Client: The target is a YdhG-like domain-containing protein from the Terrabacteria group.

Target sequence: METFEEFLETIENPDHREQTKKVLDWVSESYPELGQRIGWNQPMFTHHGTFILAFSTSKKHLAVSPEKAGIDYFADEIRKAGHDHSKMLVRFPWGKPVDYELLGKMIEFNIKDKAECTTFWRK

Starting nanobody, numbered sequentially along the chain: QLQLVESGGGLVQAGGSLRLSCTASGSANRMGWFRQGPGKEREFVAVITVSDGRAYYVDSVKGRFTISRDNAKNTLYLQMNSLKSEDTAVYYCAAIQAPRGYPKRYWGKGTRVTVSS

Computed backbone of the complex, before any changes:
């Protein structure tokens, strides 16, 4: 798998595919400085070779990962918003609005926090 | 609707400088410059976040181009130094408004920059 289009084609439900495409396009158009790649068969956004944000899908939700540090930094805001989350993911159930404000905050946090990062991942 | 009007394009010798301007009729969250060279797709050049002034650049223009904004005049600038023939393109001002739902991006009509060897 090499492209975001190939990833989208793996999503069987057409409504889930359309919603996922809208979210990926939102990131691309709002943050044109980000690069795009596929890693672990997932669409990933990068900045100067460092990981910023990735998306994955299941039958129940669209998931986003800003790395563990991004989850930790926004933990209180994620809980206040009522989003389901894990150590690495925030989950947006299909049929509910995606939290674009949170996405923007996570992207901008990682771009700033990783400005001097020379590796793909934090550490 | 948000209107964007670019100016400052022209013919310049390699190694020279130009300053592009873009006046906006309203506010946006992020503003930027894109360019389209002959036979190429439109590509990102620079973007600035209006609220805090943070700027980001494509690698090929880092150290040569500077994006800035005059808040009082609602005007975006691109200072282009050390110009190269590869910088020849139509330059477009862009504005990105608040990200609820699908983003609304606005484009100017473009201003042509030609860098002669």
């Amino acid at each position: 798998m090499e492209t975001f289009e190939e990833f989208l084609e793996t999503i069987e439900n057409p409504d889930h595919r359309e919603q996922t495409k809208k979210v990926l396009d939102w990131v691309s158009e709002s943050y044109p400085e980000l690069g795009q790649r596929i890693g672990w068969n997932q669409p990933m956004f990068t900045h100067h070779g460092t990981f910023i944000l990735a998306f994955s899908t299941s039958k129940k939700h669209l998931a986003v990962s800003p790395e563990k540090a991004g989850i930790d930094y926004f933990a209180d805001e994620i809980r206040k918003a009522g989003h389901d989350h894990s150590k690495m993911l925030v989950r947006f159930p299909w049929g509910k609005p995606v939290d674009y404000e949170l996405l923007g905050k996570m992207i901008e946090f990682n771009i700033k926090d990783k400005a001097e990062c020379t590796t793909f991942w934090r550490k | 609707q948000l209107q964007l009007v670019e100016s400052g394009g022209g013919l310049v010798q390699a190694g020279g400088s130009l300053r592009l301007s873009c006046t906006a009729s309203g506010s946006a969250n992020r503003m930027g410059w894109f360019r389209q060279g002959p036979g190429k797709e439109r590509e990102f050049v620079a973007v600035i976040t209006v609220s805090d002034g943070r700027a980001y650049y494509v690698d090929s223009v880092k150290g040569r181009f500077t994006i800035s904004r005059d808040n009082a005049k609602n005007t975006l600038y691109l200072q282009m130094n050390s110009l190269k023939s590869e910088d020849t393109a139509v330059y477009y001002c862009a504005a990105i408004q608040a990200p609820r739902g699908y983003p609304k991006r606005y484009w100017g009509k473009g201003t042509r920059v030609t860098v002669s060897s």

Consultant: All the structures and binding outcomes here are computed predictions, and none comes from an assay.

Client: The first trial is Y56H. What does that tyrosine touch, and how does histidine compare?

Consultant: The binder's Tyr56 rests against the target's Glu33, His47 and Ile111. The mutation is predicted to be deleterious. His56 keeps contact with Glu33 and hydrogen-bonds to it, but loses the other two partners. The new bond apparently cannot make up for the smaller ring's shorter reach.

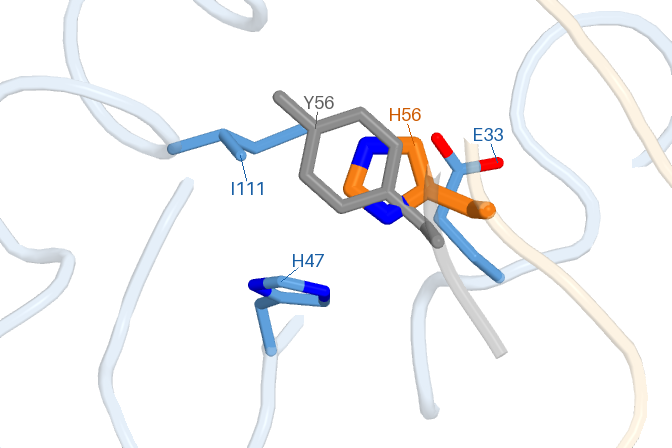
Y56H, with the old side chain in gray, the new one in orange, and the target's Glu33, His47 and Ile111 in blue. Only one of the repeated predictions is pictured each time, with dashes for its possible hydrogen bonds; some don't hold up in repeat predictions, and the text doesn't count them.

Client: What about R30M?

Consultant: The binder's Arg30 forms a salt bridge with the target's Glu33, hydrogen-bonds to the backbone of Ser30 and lies against Tyr31. With methionine, the modelled interaction gets far weaker, and the nanobody cannot be placed reliably. Methionine is long and flexible, but lacks the charge and hydrogen-bond donors that probably anchor this position.

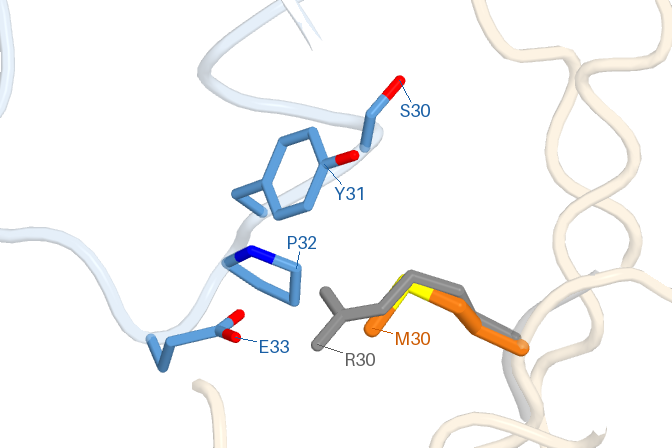
R30M, overlaid on the earlier design's pose, with the target's Ser30, Tyr31, Pro32 and Glu33.

Client: How does R54T fare?

Consultant: The binder's Arg54 touches the target's Lys112, putting two positive charges close together. Threonine is predicted to be neutral, so the starting design stays. Thr54 only grazes Lys112, and any relief from repulsion may be offset by the lost contact.

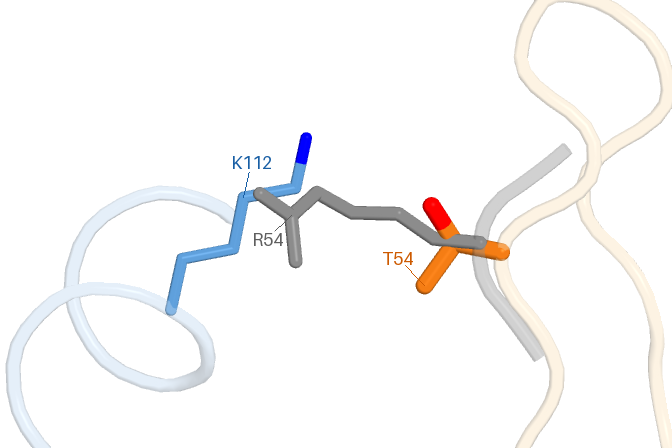
R54T beside the target's Lys112.

Client: What happens with I96N?

Consultant: The binder's Ile96 sits against the target's Ser30. The modelled interaction is essentially unchanged, and the mutation is not kept. Asn96 holds that contact and adds a hydrogen bond to Ser30, while the binder's Tyr102 and Pro103 meet the target's Tyr100. The cost of taking a polar amide out of water may cancel these gains.

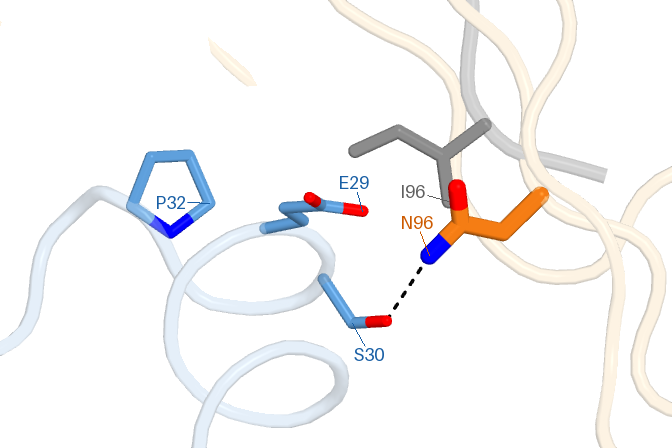
I96N with the target's Glu29, Ser30 and Pro32.

Client: V47K introduces a positive charge. What is nearby?

Consultant: The binder's Val47 contacts the target's Glu33. Lysine is predicted to be very harmful, leaving no dependable binding geometry. Although its charge complements the glutamate, its long side chain may not fit a space suited to compact valine.

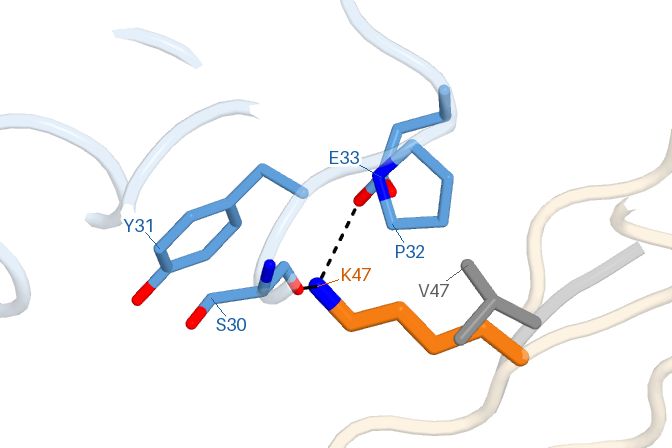
V47K with the target's Ser30, Tyr31, Pro32 and Glu33.

Client: R30L replaces the arginine that engages the target's Ser30, Tyr31 and Glu33. How does leucine do?

Consultant: It is expected to hurt a great deal, and no convincing arrangement of the complex emerges. Both hydrophobic replacements fare badly, which suggests that nonpolar contact cannot substitute for arginine's salt bridge and backbone hydrogen bond.

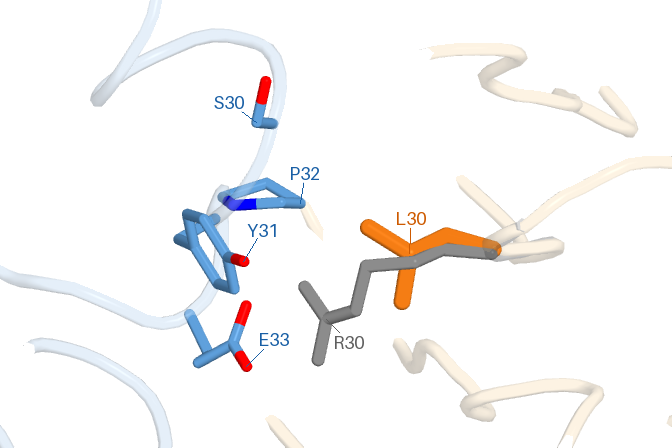
R30L, superimposed on the earlier design's pose, with the target's Ser30, Tyr31, Pro32 and Glu33.

Client: And Y56L, at the tyrosine lying against the target's Glu33, His47 and Ile111?

Consultant: The modelled interaction gets much weaker, with a placement too uncertain to read contacts from. Taken with the histidine result, this suggests that the patch needs a broad, flat ring, which a branched aliphatic side chain imitates poorly.

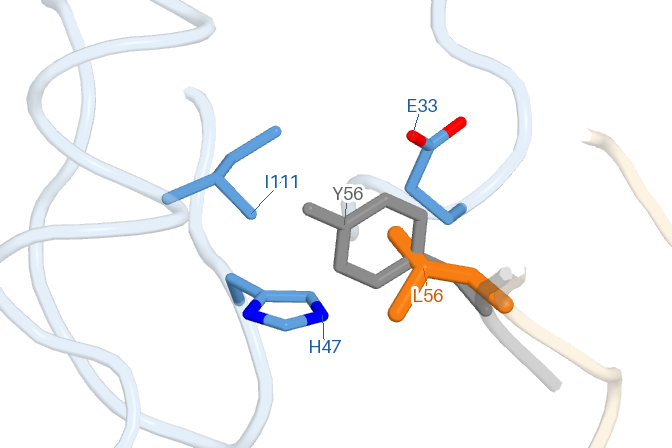
Y56L with the target's Glu33, His47 and Ile111.

Client: What does P103A do?

Consultant: Pro103, in the binder's third complementarity-determining loop, leans on the target's Trp26. Alanine is predicted to be beneficial, making this the best design so far. Ala103 still touches Trp26, the binder's Ala98 now does too, and its Arg105 gains a hydrogen bond to the backbone of the target's Ser28. Removing proline's backbone constraint may let the loop settle more favorably.

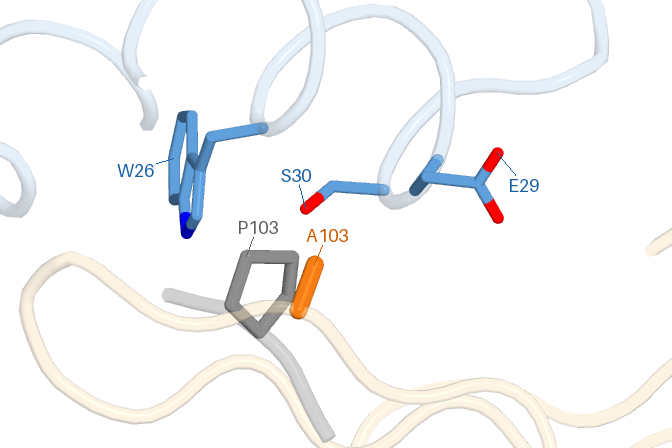
P103A with the target's Trp26, Glu29 and Ser30.

Client: With Ala103 carried forward, what comes of Y102P?

Consultant: The binder's Tyr102 only brushes the target's Trp26. Proline is predicted to be harmless but brings no advantage, so it is left out. Pro102 makes no persistent contact with the target, and the tyrosine ring was probably contributing little.

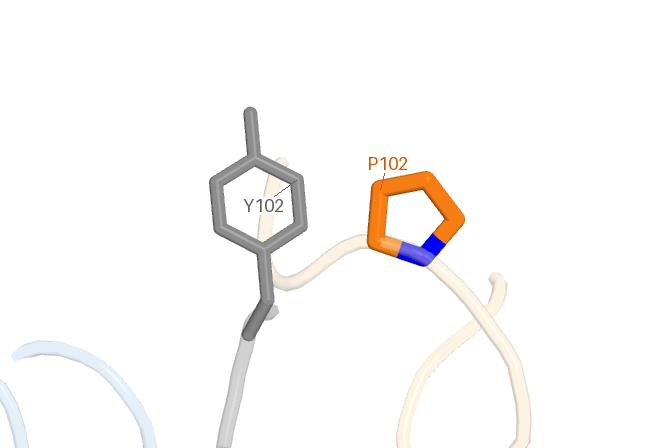
Y102P, with the old binder overlaid on the new pose and no target residue near enough to draw.

Client: How about R100Y in the same loop?

Consultant: The binder's Arg100 has only marginal contact with the target's Tyr100. This mutation is expected neither to help nor to hurt. The new tyrosine just skims the target's Glu101, so neither side chain seems engaged enough to matter.

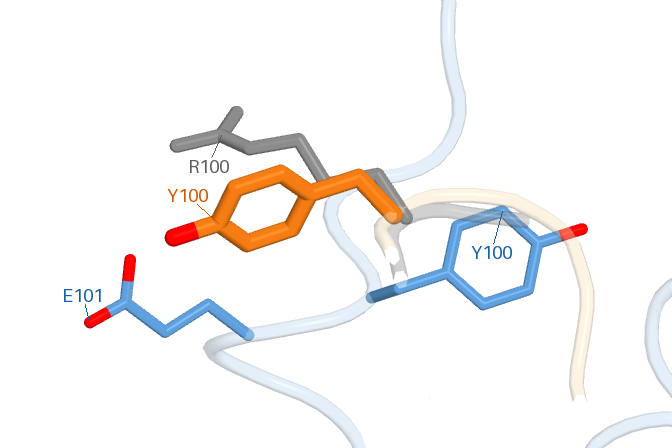
R100Y near the target's Tyr100 and Glu101.

Client: R100W puts a larger ring where that arginine grazes the target's Tyr100. What is the result?

Consultant: It is predicted to be neutral as well, and Arg100 stays. Tryptophan makes the same glancing contact with the target's Tyr100. The position probably lies at the rim of the interface, where added bulk buries little surface.

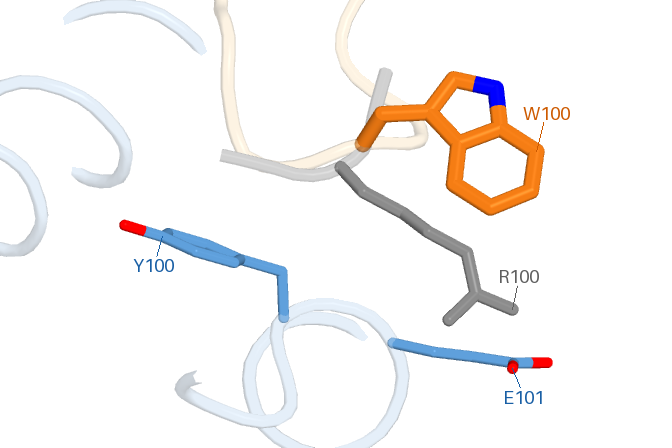
R100W near the target's Tyr100 and Glu101.

Client: What about A103W, where the binder's alanine touches the target's Trp26?

Consultant: The modelled interaction gets weaker. Trp103 spreads over the target's Asp25, Trp26, Glu29 and Tyr100, but the binder's Ile96 loses contact with the target's Pro32, and its Arg105 loses the bond to Ser28. The large ring seems to displace the loop, so more contact at one position can cost the interface as a whole.

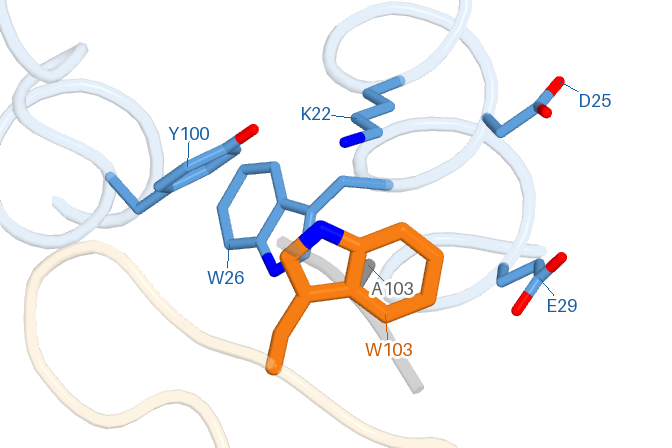
A103W, with the old binder superimposed on the new pose, and the target's Lys22, Asp25, Trp26, Glu29 and Tyr100.

Client: How does G101T compare with the best design so far?

Consultant: The binder's Gly101 lightly touches the target's Trp26 and Tyr100. Threonine is predicted to be neutral and is not adopted. Thr101 only grazes that tyrosine, though the binder's Pro99 gains a backbone hydrogen bond to Trp26 and its Arg100 forms a salt bridge with the target's Glu101. The contacts do not explain why these additions bring no benefit.

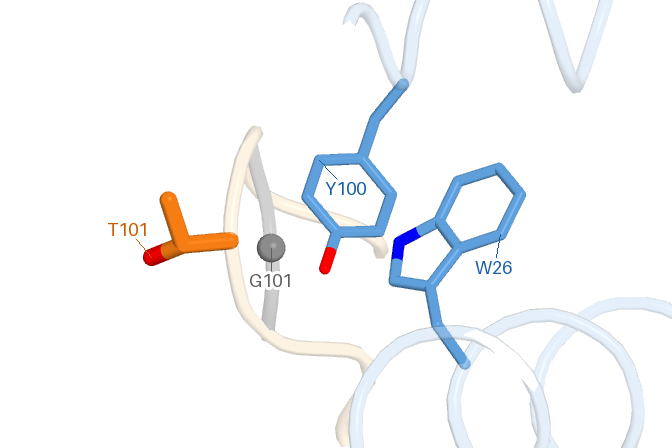
G101T with the target's Trp26 and Tyr100.

Client: And G101I, at that same glycine next to the target's Trp26 and Tyr100?

Consultant: Isoleucine is expected to hurt. It scarcely reaches the target's Tyr100, and the extra bonds seen with threonine do not appear. A branched side chain may restrict the loop in both cases, with only threonine receiving any compensation.

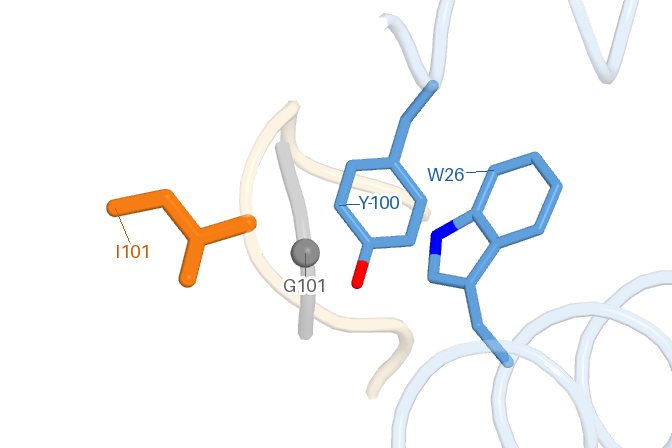
G101I with the target's Trp26 and Tyr100.

Client: What does R105L change?

Consultant: In the best design so far, the binder's Arg105 hydrogen-bonds to the backbone of the target's Ser28 and Glu29. It also lies along Glu29 and forms a salt bridge with it. Leucine is predicted to be harmful. It still touches Glu29 but makes none of the polar interactions, which is the likely cause.

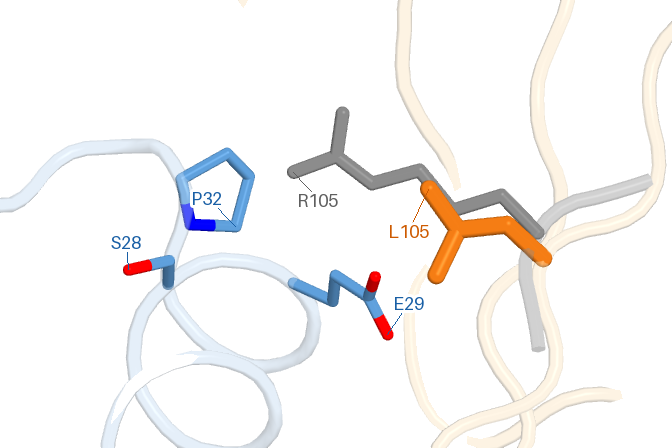
R105L with the target's Ser28, Glu29 and Pro32.

Client: R105H swaps that arginine, bonded to the target's Ser28 and Glu29, for a polar ring. How does it do?

Consultant: This too is predicted to be deleterious, so Arg105 remains. His105 retains the contact with Glu29 and the hydrogen bond to its backbone, but loses the salt bridge and the Ser28 bond. Being shorter and mostly uncharged, histidine can probably do only part of arginine's job.

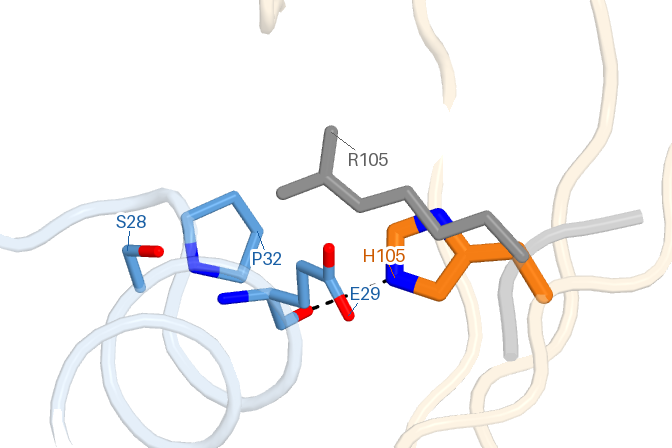
R105H with the target's Ser28, Glu29 and Pro32.

Client: What happens with P99Y?

Consultant: The binder's Pro99 has no lasting target contact in the best design so far. With tyrosine the modelled interaction gets stronger, and the mutation is carried forward. The backbones of the binder's Tyr99 and Tyr102 now hydrogen-bond to the target's Trp26, while its Ala98 loses its firm contact there. Since the new bonds use the backbone, the gain may owe more to a change in loop shape than to the aromatic ring.

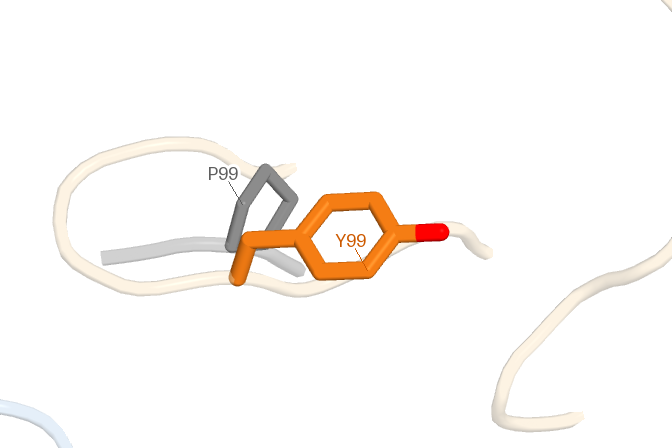
P99Y, with no target residue close enough to be shown.

Client: And A98I?

Consultant: The binder's Ala98 now only just reaches the target's Trp26 and Ser30. Isoleucine is predicted to be helpful and is kept. Ile98 nestles against both residues, probably filling space that a methyl group leaves open. The binder's Tyr102 gives up its backbone bond to Trp26, and its Ala103 shifts from Trp26 to the target's Glu29, but the closer fit seems to outweigh those losses.

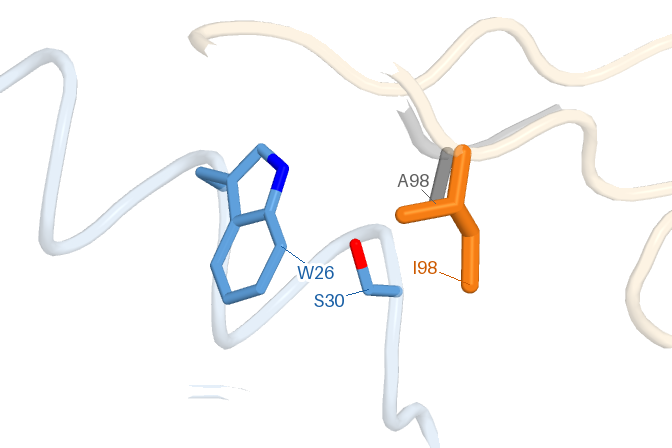
A98I with the target's Trp26 and Ser30.

Client: Which design ranks highest overall?

Consultant: The one carrying A98I/P99Y/P103A. Its modelled interaction is far stronger than that of the starting design, and its interface is predicted with confidence.

Final sequence: QLQLVESGGGLVQAGGSLRLSCTASGSANRMGWFRQGPGKEREFVAVITVSDGRAYYVDSVKGRFTISRDNAKNTLYLQMNSLKSEDTAVYYCAAIQIYRGYAKRYWGKGTRVTVSS

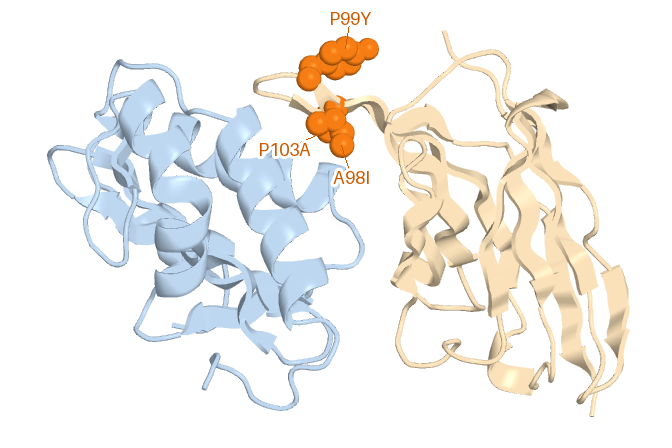
The whole final complex, with the target in pale blue, the binder in pale orange and the side chains of A98I/P99Y/P103A as orange spheres.

Client: So what does this target want from a binder?

Consultant: The predictions favor arginine at binder positions 30 and 105, where each pairs with a target glutamate, Glu33 and Glu29 respectively, and hydrogen-bonds to nearby backbone. They also favor tyrosine's broad ring at 56, spanning the target's Glu33, His47 and Ile111, and compact valine at 47, against Pro32 and Glu33. The binder's Phe34 and Phe44 also cover Pro32, and its Asp59 bonds to the target's His48, though no trial tests those three.

Near the target's Trp26, the preferred loop has a branched hydrophobic residue at 98, with tyrosine at 99 and small alanine at 103 in place of prolines. Binder positions 54, 96, 100 and 102 tolerate the replacements tried without gaining from them.

The largest predicted penalties come from hydrophobic replacements at 30, lysine at 47 and leucine at 56. The predictions also argue against histidine at 56, isoleucine at 101, tryptophan at 103, and leucine or histidine at 105. They favor added bulk where it appears to fill a gap while leaving the arginine anchors in place.